Tuning a minibinder against an Acidiplasma DUF2175 protein

The target is a DUF2175 domain-containing protein from Acidiplasma.

Target sequence: MEYNCYLCNKTIKTGEKFTFTKEGSVHLDCFISNKRKSLDEGRLEYLRTLSLILDYELTYLIQLLSLRTDDKESQELVRKRITAIEKESGETTNLIYNL

Starting binder sequence: QSAEELVEDLNEETAEKLFEMAKDPELAEEVIEALVKVAEDPAGKFKVMRLAEAAKDRPDIEEKFEEPFDKFFNQ

Folding the sequences together gives this model.
Amino acid sequence: MEYNCYLCNKTIKTGEKFTFTKEGSVHLDCFISNKRKSLDEGRLEYLRTLSLILDYELTYLIQLLSLRTDDKESQELVRKRITAIEKESGETTNLIYNL
Amino acid sequence: QSAEELVEDLNEETAEKLFEMAKDPELAEEVIEALVKVAEDPAGKFKVMRLAEAAKDRPDIEEKFEEPFDKFFNQ
Repeated sequence: MEYNCYLCNKTIKTGEKFTFTKEGSVHLDCFISNKRKSLDEGRLEYLRTLSLILDYELTYLIQLLSLRTDDKESQELVRKRITAIEKESGETTNLIYNL
Repeated sequence: QSAEELVEDLNEETAEKLFEMAKDPELAEEVIEALVKVAEDPAGKFKVMRLAEAAKDRPDIEEKFEEPFDKFFNQ
């Protein structure tokens, strides 16, 4: 199954940062660029902050998904951190989406 | 252990349990219902994406979820 960016209509490739909104899957850069075009100047710094946070969150999620270990205690910790960062990424996405 | 609980704590082991449940038509419906609920928000969509990636090398499983997964991600 392929994921397509709803803004640029191109396939999201392995290694590209992306998130999900009510409208579907979307490249991080496309999402931020589109929001910037419609946003009041007084809120641009807030958007910049949120975009950096989301970038870091998605980067962290990618790194966590790549972790491999045979140690059960470590596996449990990684699972909990993945779940937590998925939640944080979704919340940051929603904050950006609703600006 | 319900499908909802397995999806909540998704990992390699619980994904395998969900795939085994999907072989039974009634349990497969329970799994899809749990995924629909979870995929209502962005955090849930990331989680369902992890399940979809785990299913890629399982043709019989991937076929059963192809339409639901497409709807979750490409509405």

All structures here are computer models, and the effects on binding are predicted from them, not measured.

What does p.Met49Tyr/p.Arg50Asn/p.Lys56Arg/p.Phe73Leu do to the binder? Met49 rests on the target's Tyr3, Phe18 and Phe20, while Arg50 lies against target Leu65 and Ile82 and forms a salt bridge with Glu86. Lys56 grazes target Met1, and Phe73 covers target Met1, Tyr3 and Phe20, its backbone hydrogen-bonded to Ser25. The mutant is predicted to impair binding relative to the start. It has no reliable modelled placement, so no single replacement can be blamed.

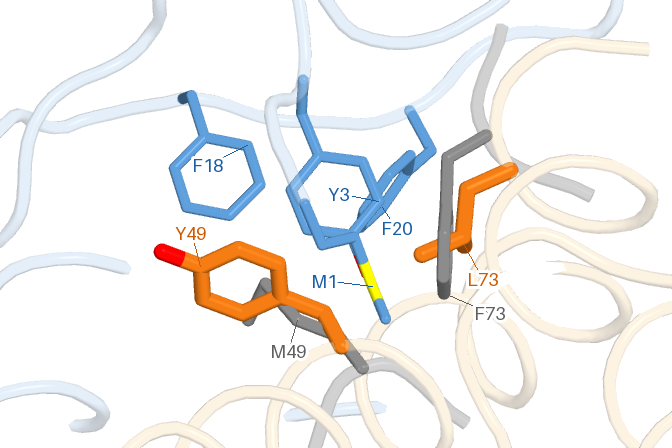
Binder p.Phe73Leu and p.Met49Tyr, with old side chains in gray, new ones in orange, and target Met1, Tyr3, Phe18 and Phe20 in blue. Dashes in these pictures mark polar contacts in a single prediction; some don't hold up in repeat predictions, and the text doesn't count them.

How does p.Pro42Asn/p.Arg50Tyr fare? It changes the salt-bridging arginine and a loop proline that meets target Phe20, Gly90, Thr93 and Asn94. Predicted binding is reduced. The new contacts are uncertain, but losing either the charge or the proline's rigidity could matter.

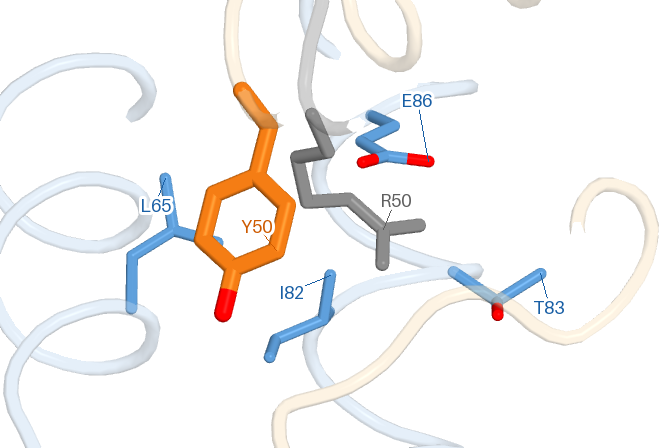
Binder p.Arg50Tyr beside target Leu65, Ile82, Thr83 and Glu86.

What about p.Arg50His alone, at the partner of target Glu86? This is predicted to be damaging, and the binder's position is again unresolved. Histidine is shorter and mostly neutral, so it probably cannot reproduce arginine's reach and charge.

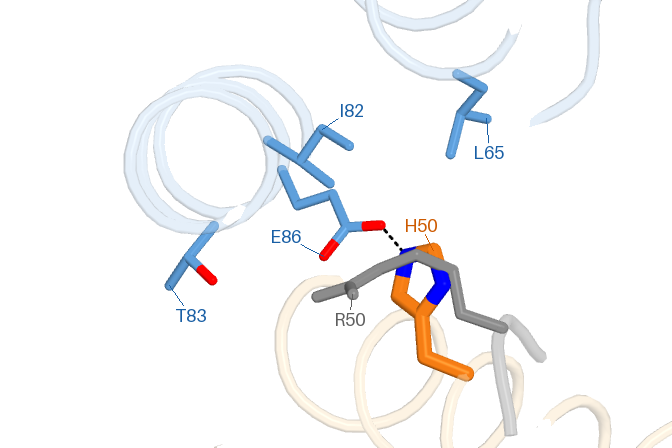
Binder p.Arg50His near target Leu65, Ile82 and Glu86.

What follows from p.Glu66Arg/p.Phe73Tyr? Binder Glu66 only brushes target Met1, while Phe73 sits on target Met1, Tyr3 and Phe20. The pair is predicted to weaken binding. With no dependable model of the complex, the charge reversal and the added hydroxyl on a greasy patch both remain suspects.

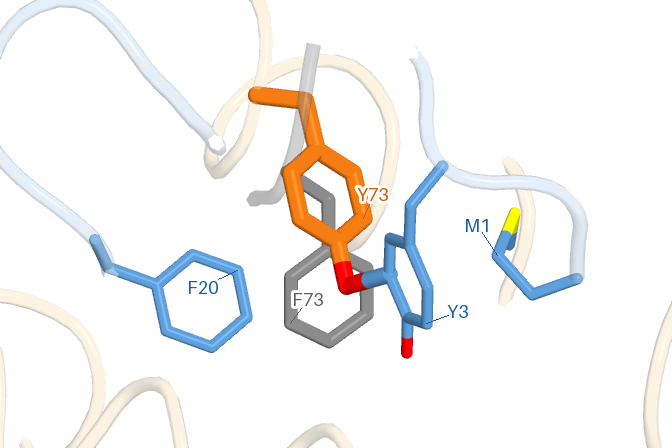
Binder p.Phe73Tyr with target Met1, Tyr3 and Phe20.

How does the binder take p.Asp41Ser/p.Lys47Ser/p.Asp70Ile/p.Phe73Leu? Apart from Phe73, these residues are peripheral: Asp41 has no consistent contact, Lys47 skims target Thr83 and Glu86, and Asp70 skims target Met1. Predicted binding is reduced, and the complex is too uncertain to show why.

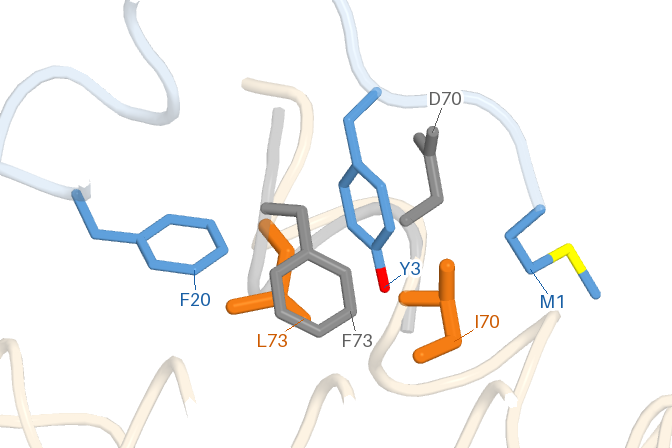
Binder p.Phe73Leu and p.Asp70Ile beside target Met1, Tyr3 and Phe20.

What happens with p.Asn11Gln, at a loop residue leaning on target Arg79? It is predicted to be tolerated, with no clear gain, and is not kept. Gln11 makes the same contact, as one might expect of a slightly longer amide.

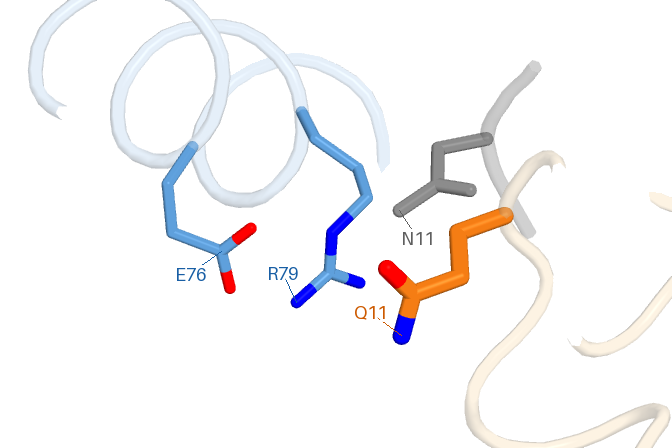
Binder p.Asn11Gln near target Glu76 and Arg79.

And p.Leu10Phe/p.Phe73Ala? Binder Leu10 just reaches target Arg79, and Phe73 lies on the patch around target Tyr3. The mutant is predicted to impair binding, leaving the start as the best design so far. No trustworthy arrangement emerges, though alanine is plausibly too small to cover that patch.

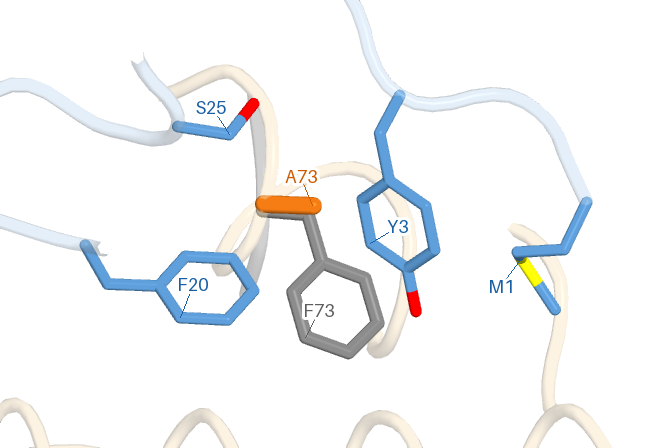
Binder p.Phe73Ala with target Met1, Tyr3, Phe20 and Ser25.

What comes of p.Ala43Gly? This loop alanine lightly touches target Glu86, Lys87 and Gly90. Predicted binding is greatly improved, and the mutant becomes the best design so far. Gly43 still grazes Glu86 and Gly90, while binder Pro42 leaves target Phe20 and Asn94 for Glu91. Removing the methyl group may give the loop room or flexibility to settle against the target helix.

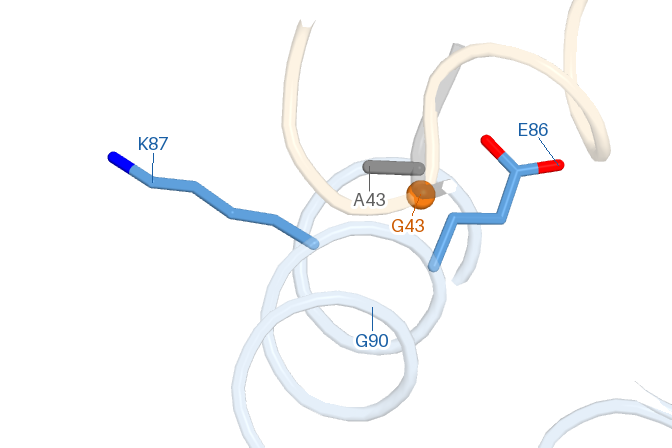
Binder p.Ala43Gly beside target Glu86, Lys87 and Gly90.

With Gly43 in place, what does p.Phe46Trp do? Phe46 nestles among target Thr19, Phe20, Leu58, Leu61 and Glu86. The replacement is predicted to weaken binding and is dropped. Trp46 picks up target Phe18 but loses Thr19 and Leu58, suggesting that the larger ring sits less well in these surroundings.

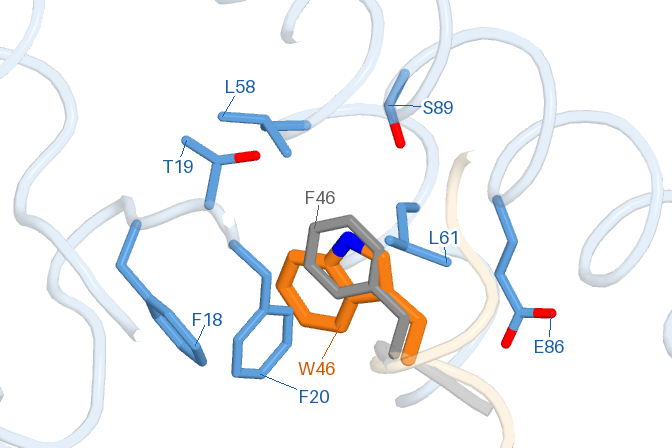
Binder p.Phe46Trp among target Phe18, Thr19, Phe20, Leu58 and Leu61.

What is the effect of p.Lys23Glu, at a residue with no lasting target contact? Predicted binding is essentially unchanged, and Lys23 stays. The glutamate also keeps clear of the target, which likely explains why reversing the charge matters so little.

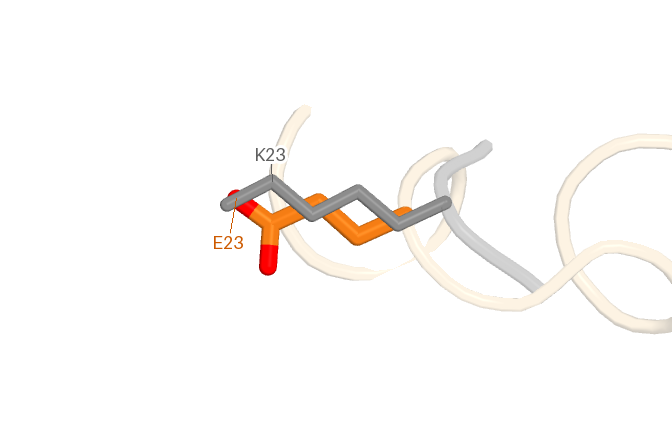
Binder p.Lys23Glu, with no target residue close enough to draw.

How about p.Phe46Trp/p.Met49Tyr? Both binder residues touch target Phe20, with Phe46 extending toward Leu58 and Leu61, and Met49 toward Tyr3 and Phe18. The combination is predicted to be advantageous, and both replacements are carried forward. Trp46 contacts target Phe18, Phe20, Leu61, Leu65 and Glu86, Tyr49 keeps methionine's partners, and binder Lys47 gains a salt bridge to Glu86. Since tryptophan alone is unfavorable, Tyr49, one helical turn away, may help seat it while fitting the target's aromatic rings. Tyr49 is not tested by itself.

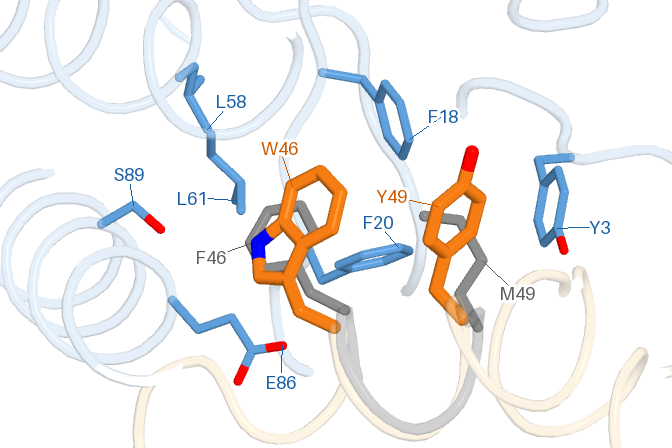
Binder p.Phe46Trp and p.Met49Tyr with target Tyr3, Phe18, Phe20, Leu61 and Glu86.

Where does p.Lys45Ala/p.Trp46Phe/p.Asp70Glu/p.Lys71Phe lead? Lys45 leans on target Phe20, Trp46 spans target Phe18 to Leu65, Asp70 grazes target Met1, and Lys71 has no regular partner. This mutant is predicted to be damaging. Ala45 still meets Phe20, Glu70 rests on Met1, and Phe46 trades Phe18 and Leu65 for target Thr19, Leu58 and Ser89. Elsewhere, binder Glu53 loses its hydrogen bond to target Tyr3, Arg50 leaves target Ile82, and Phe73 leaves target Met1. The interface may loosen broadly, though the cause cannot be isolated.

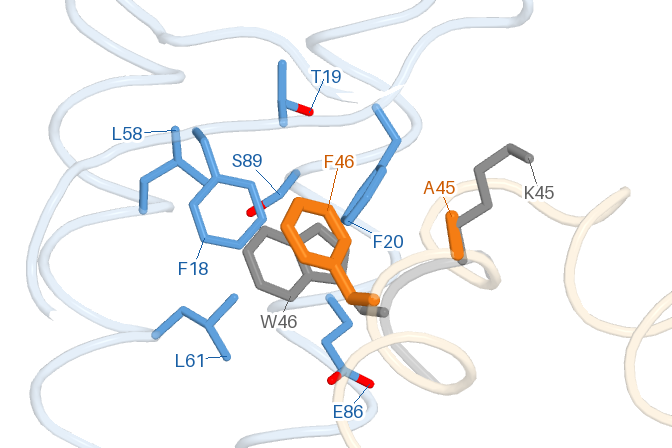
Binder p.Trp46Phe and p.Lys45Ala near target Phe18, Phe20, Leu58, Leu61 and Ser89.

What does p.Tyr49Leu/p.Glu53Phe bring? Tyr49 lies across target Tyr3, Phe18 and Phe20, and Glu53 both touches and hydrogen-bonds to that same Tyr3. Predicted binding is sharply reduced. Leu49 misses Phe20, Phe53 finds no stable contact, and binder Trp46 loses target Leu65, although binder Lys45 gains a hydrogen bond to the backbone of target Thr21. Poorer aromatic packing and the lost bond to Tyr3 may both contribute.

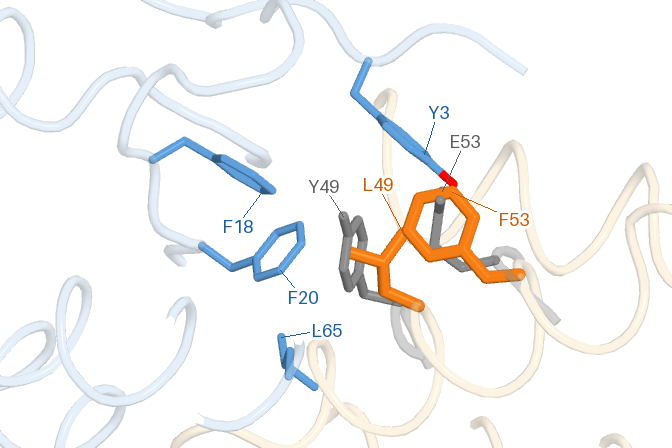
Binder p.Tyr49Leu and p.Glu53Phe beside target Tyr3, Phe18, Phe20 and Leu65.

How does p.Trp46Ile/p.Glu62Trp compare? Trp46 occupies the hydrophobic site around target Phe20 and Leu61, and Glu62 hydrogen-bonds to the backbone of target Met1. The mutant is predicted to impair binding severely. Its contacts cannot be assigned reliably, but isoleucine probably underfills the site, and tryptophan cannot accept a hydrogen bond as glutamate does.

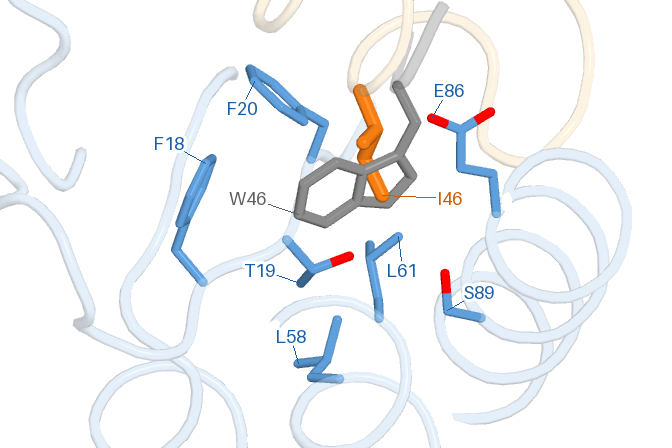
Binder p.Trp46Ile among target Phe18, Phe20, Leu58, Leu61 and Glu86.

What results from p.Thr14Ser/p.Phe65Leu/p.Phe72Leu/p.Phe73Leu? Of these binder residues, only Phe73 consistently meets the target, at Met1, Tyr3, Phe20 and Ser25. The set is predicted to strengthen binding and joins the best design so far. Leu73 keeps those partners and regains a backbone-to-backbone hydrogen bond with Ser25 seen in the starting design. Binder Asn74 now also bonds to Ser25, Lys45 bonds to the backbone of target Thr21, and Trp46 reaches target Leu58. Smaller side chains may let the binder repack and sit closer. Leu73 cannot take the credit alone, especially as it appears in two earlier mutants with reduced predicted binding.

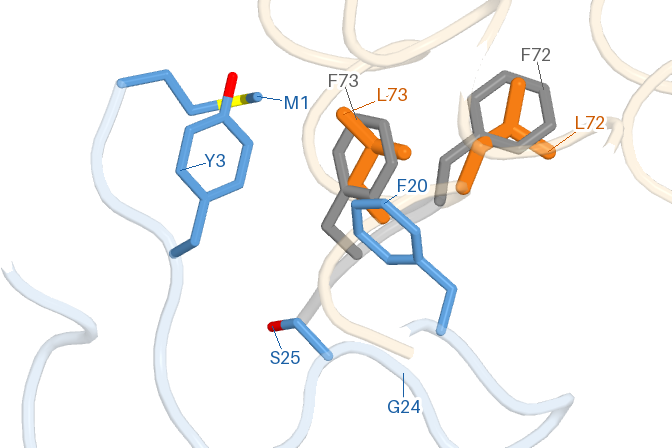
Binder p.Phe73Leu and p.Phe72Leu with target Met1, Tyr3, Phe20, Gly24 and Ser25.

What does p.Gly43Ala do in this setting, where the glycine brushes target Glu86 and Gly90? It is predicted to weaken binding, so Gly43 stays. Alanine makes the same light contacts, but binder Pro42 moves from target Glu91 to Thr21 and Lys22. Binder Lys45 loses its bond to Thr21, and Arg50 its close packing against target Glu86. Again, the methyl group seems to act by repositioning the loop.

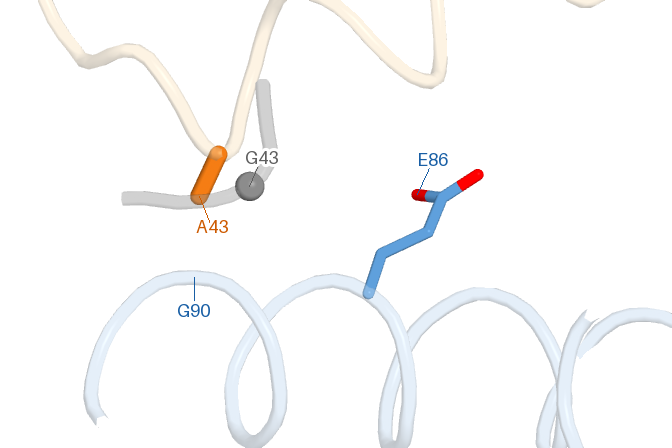
Binder p.Gly43Ala near target Glu86 and Gly90.

The best design overall carries p.Thr14Ser/p.Ala43Gly/p.Phe46Trp/p.Met49Tyr/p.Phe65Leu/p.Phe72Leu/p.Phe73Leu. Its predicted binding is greatly improved over the start, and its interface is modelled with confidence.

Final binder sequence: QSAEELVEDLNEESAEKLFEMAKDPELAEEVIEALVKVAEDPGGKWKVYRLAEAAKDRPDIEEKLEEPFDKLLNQ

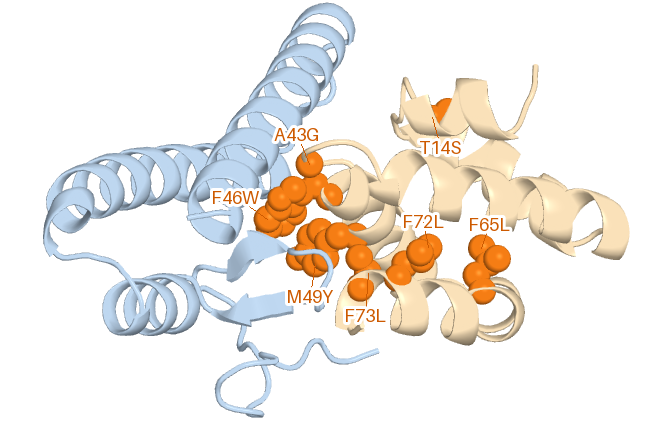
The whole final complex, with the target in pale blue, the binder in pale orange and side chains that differ from the start as orange spheres.

For this target, the predictions favor large aromatic side chains at binder positions 46 and 49, best as tryptophan paired with tyrosine, over target Tyr3, Phe18, Phe20, Leu58 and Leu61. They also favor glycine at position 43 in the preceding loop. Around that core, the preferred design pairs Arg50 and Lys47 with target Glu86, and hydrogen-bonds Glu53 to target Tyr3 and Lys45 to target Thr21. Near the binder's end, Phe69 covers target Met1, Asn74 bonds to target Glu2, Asn4 and Ser25, and position 73 suits a sizeable nonpolar residue: phenylalanine, or leucine with its accompanying replacements.

The predictions argue against alanine at 43, histidine at 50, and Trp46 beside Met49. Less directly, since the evidence comes from combined replacements, they discourage other departures from Arg50, aliphatic residues in place of the rings at 46 and 49, loss of Glu53, and alanine or tyrosine at 73.